# Side-chain substitutions in an antibody Fv against a DUF2283 protein

The target is a bacterial DUF2283 domain-containing protein: MQITYDREVDALYIRFLKATVTTREVAEGIAVDYAADGRVAGIEILDANKRLKDLEVLRHVVFEETGPDTSTPT

The starting Fv, with its heavy chain (HC) and light chain (LC) each numbered sequentially, is: VH: EVQLEESGGGLVTPGGSLRLSCAASGYSISSYEHSWVRQTPEKRLEWVAFIDEDGDIISYPDTVKGRFTISRDDAKNTLYLQMSSLQSEDTAMYYCTREVQRRFEYWGRGTTLTVSS VL: QAVVTQESALTTSPGETVTLTCRSSTGAVTDSNKANWVQEKPDHLFTGLIGAMGKRMAGVPVRFSGSLIGGKAALTITGAQTEDEAIYFCALLYGTTWVFGGGTKLTVL

Here is the predicted structure of the unmutated complex.
């Protein structure tokens, strides 16, 4: 996963997969890029300072797996 | 200050070859996408090559595919367009342009290619 | 294959609102076409104005806006100024291929 912020255009991009995409604006200033198989390849947030209020959150990313672990052991 | 400077244009006979250069300054070319776009004598713009920030995605229109090759040298911060099998319809002003997420930003001032007998 | 069509010329006056359009031969312009607007001023001075999703590029005055209207891409200049006299190209993306329109010459009198 790659997160990029372009300071010149104030746009945030989250890339999960590098692929040729089709794009859909799902809300004002928020677009989703889809790969050919329908997987989400990326998310773009325009006017990120306005929409996220505080971009400092990007300097601290916490990944937590929550909820019950229902995986079956091999 | 972001700047793009094309060079290497000139006069070439049909069937000839030429390499254009695009020297970038004020940024690292490895952080952005780039395209070559040409303006014909009829004032039409034609896209001719694209390279992504990693060099993993490269594309061309059918009109130049197999004849034109985009490449880059990150150490020199320079993009290239190698052109071969040149024809009269390749006569144009060639521009290097920086893209970010499929948005054209900065353009160079262009370099002229003339293909003539 | 795809043909991108723009008005060849438009005339406006300072303070007026003008809208330039960009049509695709393949159908309605969508977000996947990543519509871009590029300005050409005298001595081959090209700059990106409006990028995909109507994003105004850095340093572009707020009077320029981009949208999708009636199946076309549109560039609207609200309160045109004399320095806006230029040629405006739209570009649409089809997969990995950019296709430019023929450009609109905007005259501001």
């Amino acid at each position: 996963m790659q997160i990029t912020y372009d300071r010149e255009v104030d746009a945030l991009y989250i890339r999960f997969l590098k692929a040729t995409v089709t794009t859909r604006e799902v809300a004002e200033g928020i677009a989703v890029d889809y790969a050919a198989d329908g997987r989400v390849a990326g998310i773009e947030i325009l006017d990120a300072n306005k929409r996220l209020k505080d971009l400092e959150v990007l300097r601290h990313v916490v990944f937590e797996e929550t909820g019950p672990d229902t995986s079956t052991p091999t | 200050e972001v700047q793009l400077e094309e060079s290497g244009g000139g006069l070439v006979t049909p069937g000839g070859s030429l390499r254009l250069s695009c020297a970038a300054s004020g940024y690292s070319i490895s952080s952005y996408e780039h395209s070559w776009v040409r303006q014909t004598p009829e004032k039409r713009l034609e896209w001719v090559a694209f390279i992504d920030e990693d060099g993993d995605i490269i594309s061309y229109p059918d009109t130049v595919k197999g004849r034109f090759t985009i490449s880059r040298d990150d150490a020199k911060n320079t993009l290239y367009l190698q052109m071969s099998s040149l024809q009269s319809e390749d006569t144009a002003m060639y521009y290097c342009t920086r893209e970010v997420q499929r948005r054209f930003e900065y353009w160079g001032r262009g370099t002229t290619l003339t293909v003539s007998s | 294959q795809a043909v991108v069509t723009q008005e060849s010329a438009l005339t406006t006056s300072p303070g007026e609102t003008v809208t330039l359009t960009c049509r695709s031969s393949t159908g309605a312009v969508t977000d996947s076409n990543k519509a871009n607007w590029v300005q050409e001023k005298p001595d081959h001075l090209f700059t990106g104005l409006i990028g995909a999703m109507g994003k105004r590029m850095a340093g572009v005055p707020v009077r320029f806006s981009g949208s999708l209207i009636g199946g076309k891409a549109a560039l609207t200049i609200t309160g045109a100024q004399t320095e806006d006299e230029a040629i405006y190209f739209c570009a649409l993306l089809y997969g990995t291929t950019w296709v430019f329109g023929g450009g609109t010459k905007l005259t501001v009198l």

Every structure and binding outcome described here is computed rather than measured.

## Round 1: HC R98V

The substitution HC R98V lowers predicted affinity. In the starting design, HC Arg98, at the base of CDR-H3, forms a salt bridge with target Glu8. Valine cannot make that pairing, and its branched, nonpolar side chain may also suit the loop poorly. The variant cannot be placed reliably on the target, so the cause remains open.

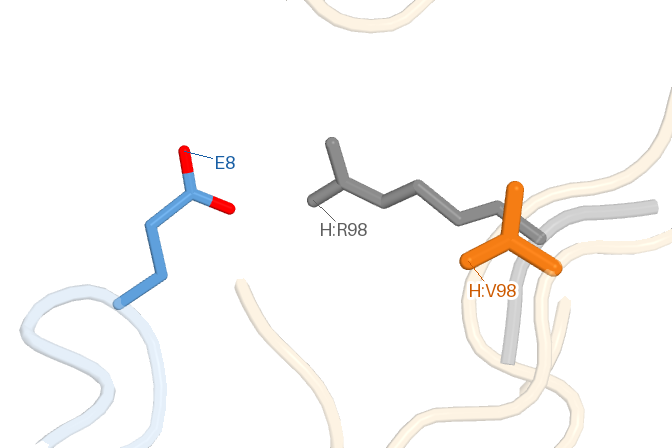
HC R98V beside target Glu8, with the old side chain in gray, the new one in orange and target residues in blue. Each close-up shows one of several predicted models, with close polar atoms joined by dashes; the text counts only contacts that most of the models share.

## Round 2: HC D52K

With HC D52K, predicted affinity is lower than for the starting design. HC Asp52 joins Asp54 and Asp56 of CDR-H2 in salt bridges to target Lys18. The variant has no dependable binding mode, plausibly because the charge reversal sets one lysine against another.

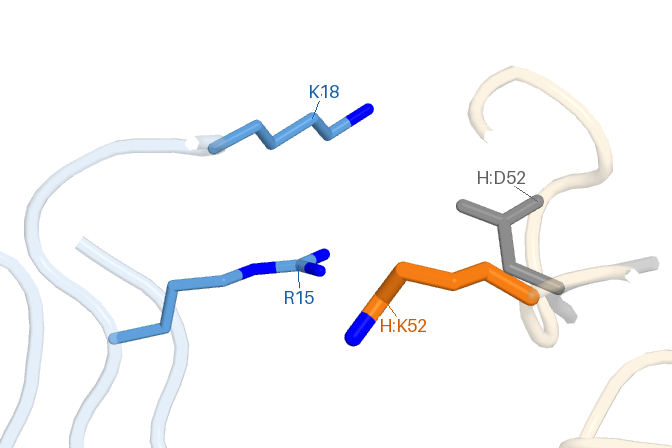
HC D52K with target Arg15 and Lys18.

## Round 3: LC K34L

Predicted affinity falls with LC K34L. LC Lys34, in CDR-L1, rests against target Thr23, hydrogen-bonds to it and forms a salt bridge with target Asp33. Leucine offers hydrocarbon bulk but neither polar interaction, which may be why the modelled complex becomes uncertain.

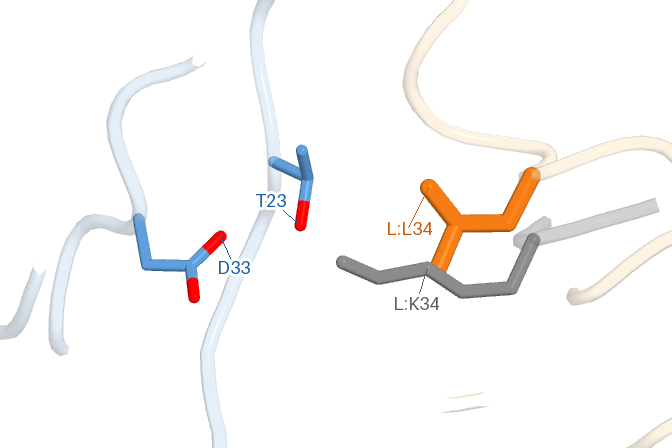
LC K34L with target Thr23 and Asp33.

## Round 4: HC R98L

HC R98L gives lower predicted affinity, and the starting design remains the current lead. Like valine, leucine cannot pair with target Glu8 and leaves the docking unresolved. The two results suggest that branched hydrophobic residues fit poorly here, without showing that the salt bridge itself is required.

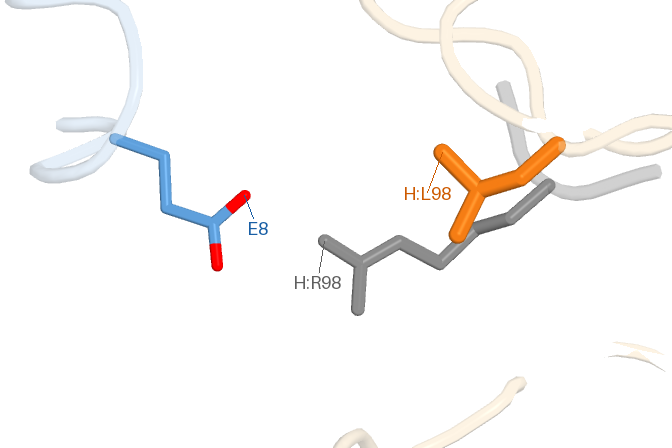
HC R98L with target Glu8.

## Round 5: HC Y32S and LC K55I

Together, HC Y32S and LC K55I lower predicted affinity. HC Tyr32, in CDR-H1, only grazes target Asp6. LC Lys55, in CDR-L2, is more engaged: it hydrogen-bonds to the backbone of target Val9, lies against Val9 and Leu46, and forms a salt bridge with Asp47. Isoleucine lacks the amino group for the polar contacts, but no reliable complex emerges and neither substitution can be blamed alone.

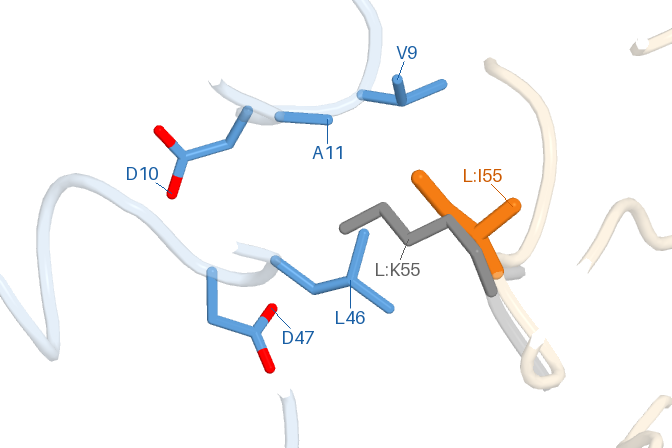
LC K55I with target Val9, Asp10, Ala11, Leu46 and Asp47.

## Round 6: HC Q101K

Predicted affinity is higher with HC Q101K, and this variant becomes the current lead. Both glutamine and lysine at this CDR-H3 position lie against target Tyr13. The lysine also brings a positive charge near target Arg15, while LC Lys34 loses its packing against target Thr23. Neither change looks favorable, so the contacts do not explain the gain.

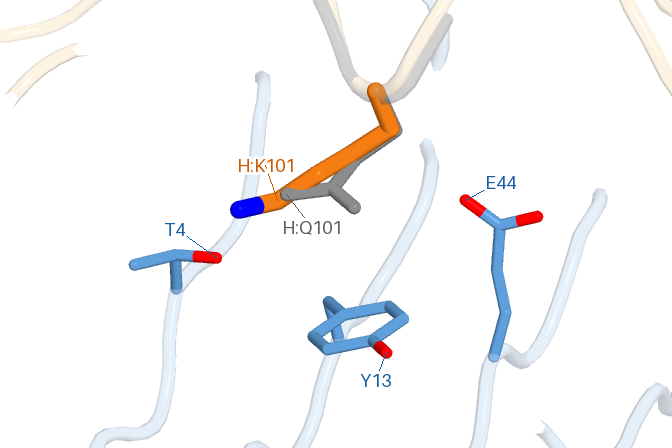
HC Q101K with target Thr4, Tyr13 and Glu44.

## Round 7: HC R98G

HC R98G leaves predicted affinity essentially unchanged and is not carried forward. Glycine gives up the salt bridge to target Glu8 and makes no lasting contact of its own. However, HC Glu105 also ceases to sit near Glu8, and relief of that repulsion may offset the loss. The bridge thus appears dispensable in this lead, although valine and leucine were tried before HC Lys101 was present and are not strictly comparable.

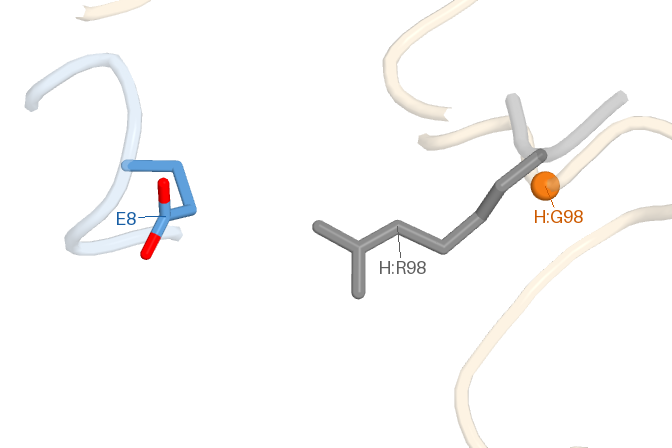
HC R98G with target Glu8.

## Round 8: HC I57M

HC I57M raises predicted affinity and joins HC Q101K in the current lead. Methionine at this CDR-H2 position leans on target Lys18, as isoleucine does, and elsewhere HC Glu105 is no longer close to the like charge of target Asp6. A flexible, unbranched side chain may fit better along the hydrocarbon stem of Lys18, though the gain could also be indirect.

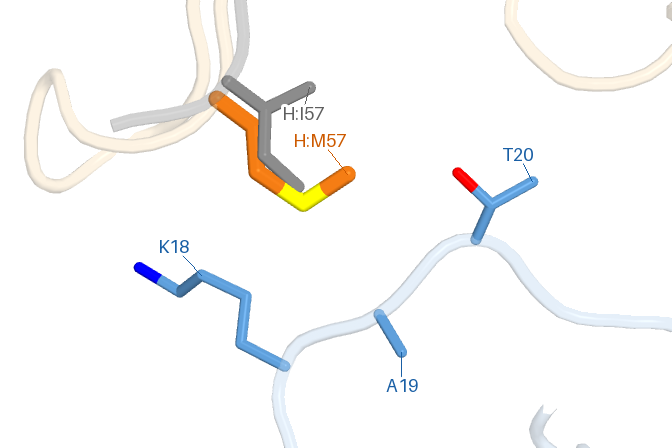
HC I57M with target Lys18, Ala19 and Thr20.

## Round 9: HC M57K and LC M53G

Combining HC M57K with LC M53G makes predicted affinity much lower. The first puts a positive charge where HC Met57 meets target Lys18. The second removes a CDR-L2 side chain that covers target Glu25 and Leu46. Repulsion, lost packing or both could explain why the variant finds no well-defined position on the target.

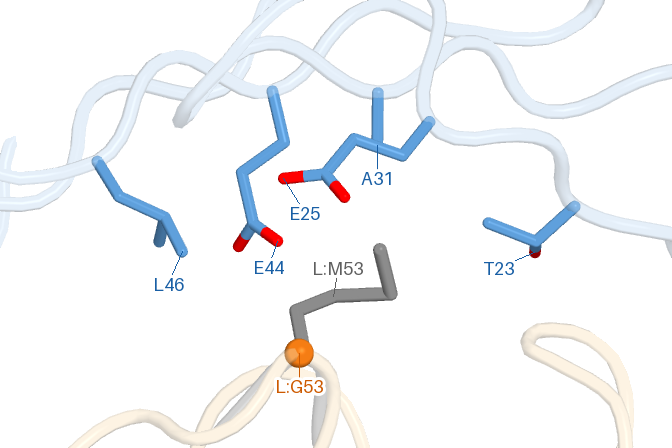
LC M53G, laid onto the earlier design's pose, with target Thr23, Glu25, Ala31, Glu44 and Leu46.

## Round 10: HC M57I and LC G54N

Predicted affinity drops sharply with HC M57I and LC G54N, and the complex cannot be modelled with confidence. The reversion undoes the gain of round 8 beside target Lys18. Yet the earlier lead docks with HC Ile57 in place, which implicates LC G54N as well. LC Gly54 has no persistent target contact, so its role may be to permit a CDR-L2 conformation that positions the neighboring Met53 and Lys55.

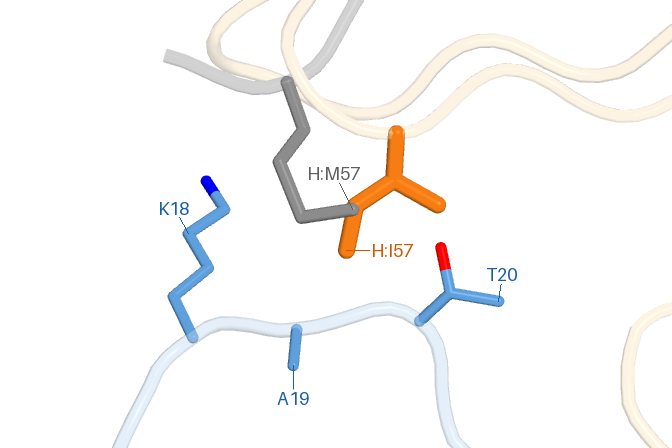
HC M57I with target Lys18, Ala19 and Thr20.

## Round 11: HC K101M

HC K101M yields far lower predicted affinity. Methionine keeps the contact with target Tyr13, adds packing against target Glu44 and removes the like charge near target Arg15, while HC Glu105 moves back toward target Asp6. These changes hardly account for so large a loss. Since lysine outperforms both glutamine and methionine, a positive charge may be useful near the acidic Glu44, even without a modelled salt bridge.

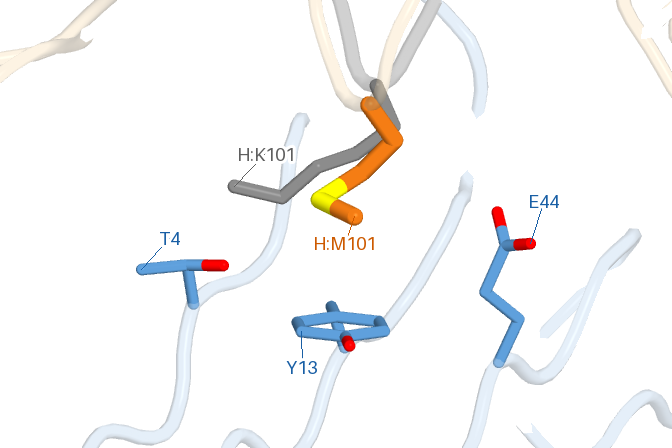
HC K101M with target Thr4, Tyr13 and Glu44.

## Round 12: LC S32Q and LC T96A

For the pair LC S32Q and LC T96A, predicted affinity is lower. In CDR-L1, glutamine preserves serine's contact with target Thr22 and its hydrogen bond to the backbone of target Thr23. In CDR-L3, alanine loses only a glancing contact with target Thr20.

Other losses appear away from the substituted sites. HC Val100 no longer meets target Asp6, LC Asp31 lifts off target Thr23, and the salt bridge from LC Lys34 to target Asp33 breaks. This round alone cannot assign them to either substitution.

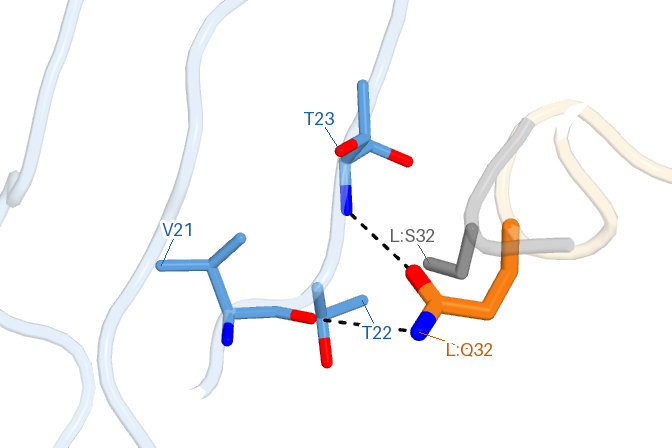
LC S32Q with target Val21, Thr22 and Thr23.

## Round 13: LC S32H

On its own, LC S32H lowers predicted affinity. Histidine retains the contacts with target Thr22 and Thr23, but HC Val100, LC Asp31 and LC Lys34 suffer the same losses as in round 12. New packing between LC Asp31 and target Glu25 does not compensate. The repeated pattern suggests that a residue larger than serine shifts the surrounding interface while keeping its own contacts.

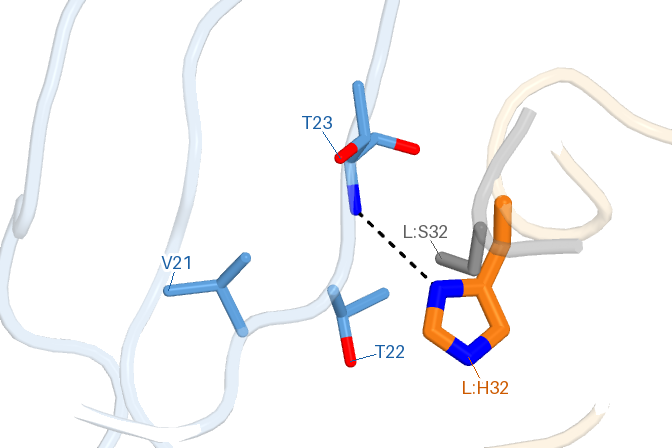
LC S32H with target Val21, Thr22 and Thr23.

## Round 14: LC K55F

Predicted affinity is much lower with LC K55F. In the current lead, LC Lys55 touches target Val9, hydrogen-bonds to its backbone and pairs with target Asp47. Phenylalanine can supply neither polar interaction, and the variant's placement is uncertain. The site probably needs a slender, positively charged residue, a reading consistent with round 5.

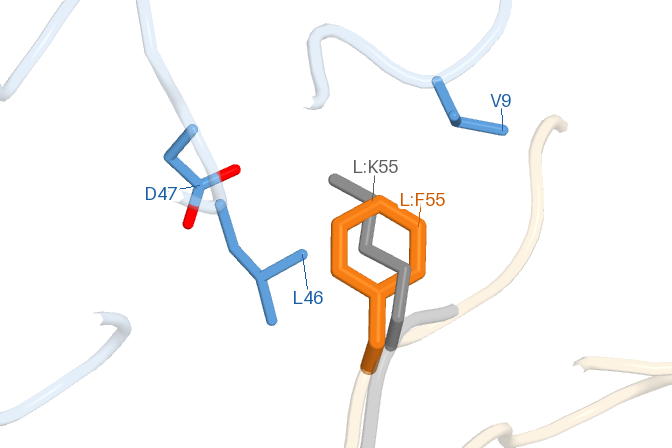
LC K55F with target Val9, Leu46 and Asp47.

## Round 15: HC E105T and LC G95Q

With HC E105T and LC G95Q, predicted affinity is much higher, and both are kept. HC Glu105, in CDR-H3, holds a negative charge near target Glu8, whereas threonine is neutral and stays largely clear of the target. In CDR-L3, LC Gln95 merely brushes target Thr20, as the glycine does. Relief of repulsion is the more evident explanation, but neither substitution is tested alone.

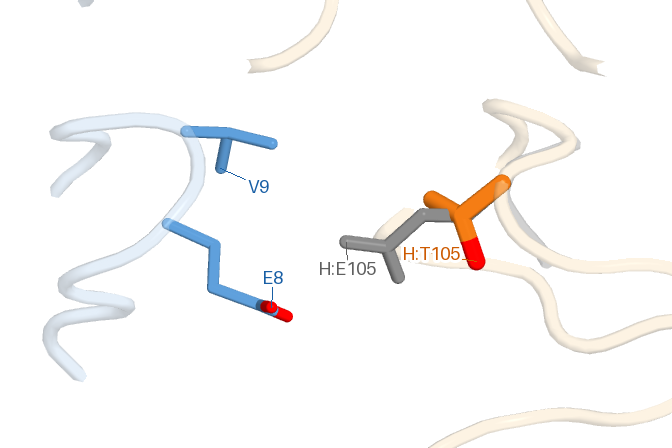
HC E105T with target Glu8 and Val9.

## The final design and what the target favors

The best design overall carries HC I57M, Q101K and E105T together with LC G95Q: VH: EVQLEESGGGLVTPGGSLRLSCAASGYSISSYEHSWVRQTPEKRLEWVAFIDEDGDMISYPDTVKGRFTISRDDAKNTLYLQMSSLQSEDTAMYYCTREVKRRFTYWGRGTTLTVSS VL: QAVVTQESALTTSPGETVTLTCRSSTGAVTDSNKANWVQEKPDHLFTGLIGAMGKRMAGVPVRFSGSLIGGKAALTITGAQTEDEAIYFCALLYQTTWVFGGGTKLTVL

Its predicted affinity is much higher than that of the starting design, and its interface is modelled with moderate confidence.

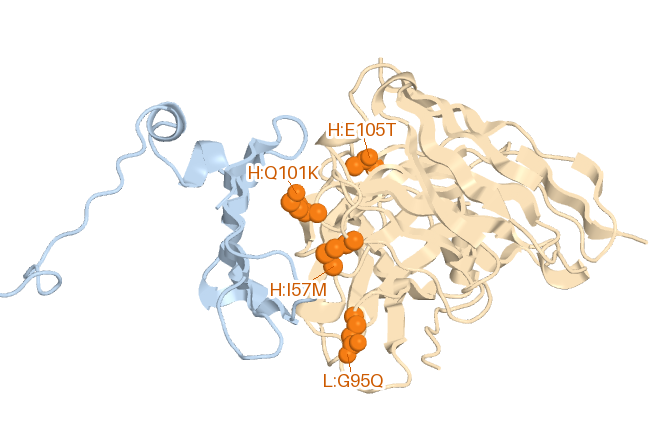
The final complex, with the target in pale blue, the binder in pale orange and side chains that differ from the start as orange spheres.

The predictions favor a binder that complements the target's charges. In CDR-H2, acidic HC Asp52, Asp54 and Asp56 engage target Lys18, and HC Glu53 engages target Arg15. Basic HC Arg103, LC Lys34 and LC Lys55 meet target Glu44, Asp33 and Asp47, respectively. Single substitutions support the importance of HC Asp52 and both LC lysines, while the rest is inferred from modelled contacts. HC Arg98 pairs with target Glu8, although glycine is tolerated in the one background tried.

Around these pairs, the models prefer flexible methionine at HC 57, lysine at HC 101 against target Tyr13, and small serine at LC 32. Evidence from paired substitutions, which is less certain, favors keeping LC Met53 and Gly54 and combining neutral HC Thr105 with LC Gln95.

The predictions argue against reversing the charge beside target Lys18, replacing interface lysines with hydrophobic residues, placing valine or leucine at HC 98, and enlarging LC 32. An acidic side chain facing target Asp6 and Glu8 is probably also best avoided.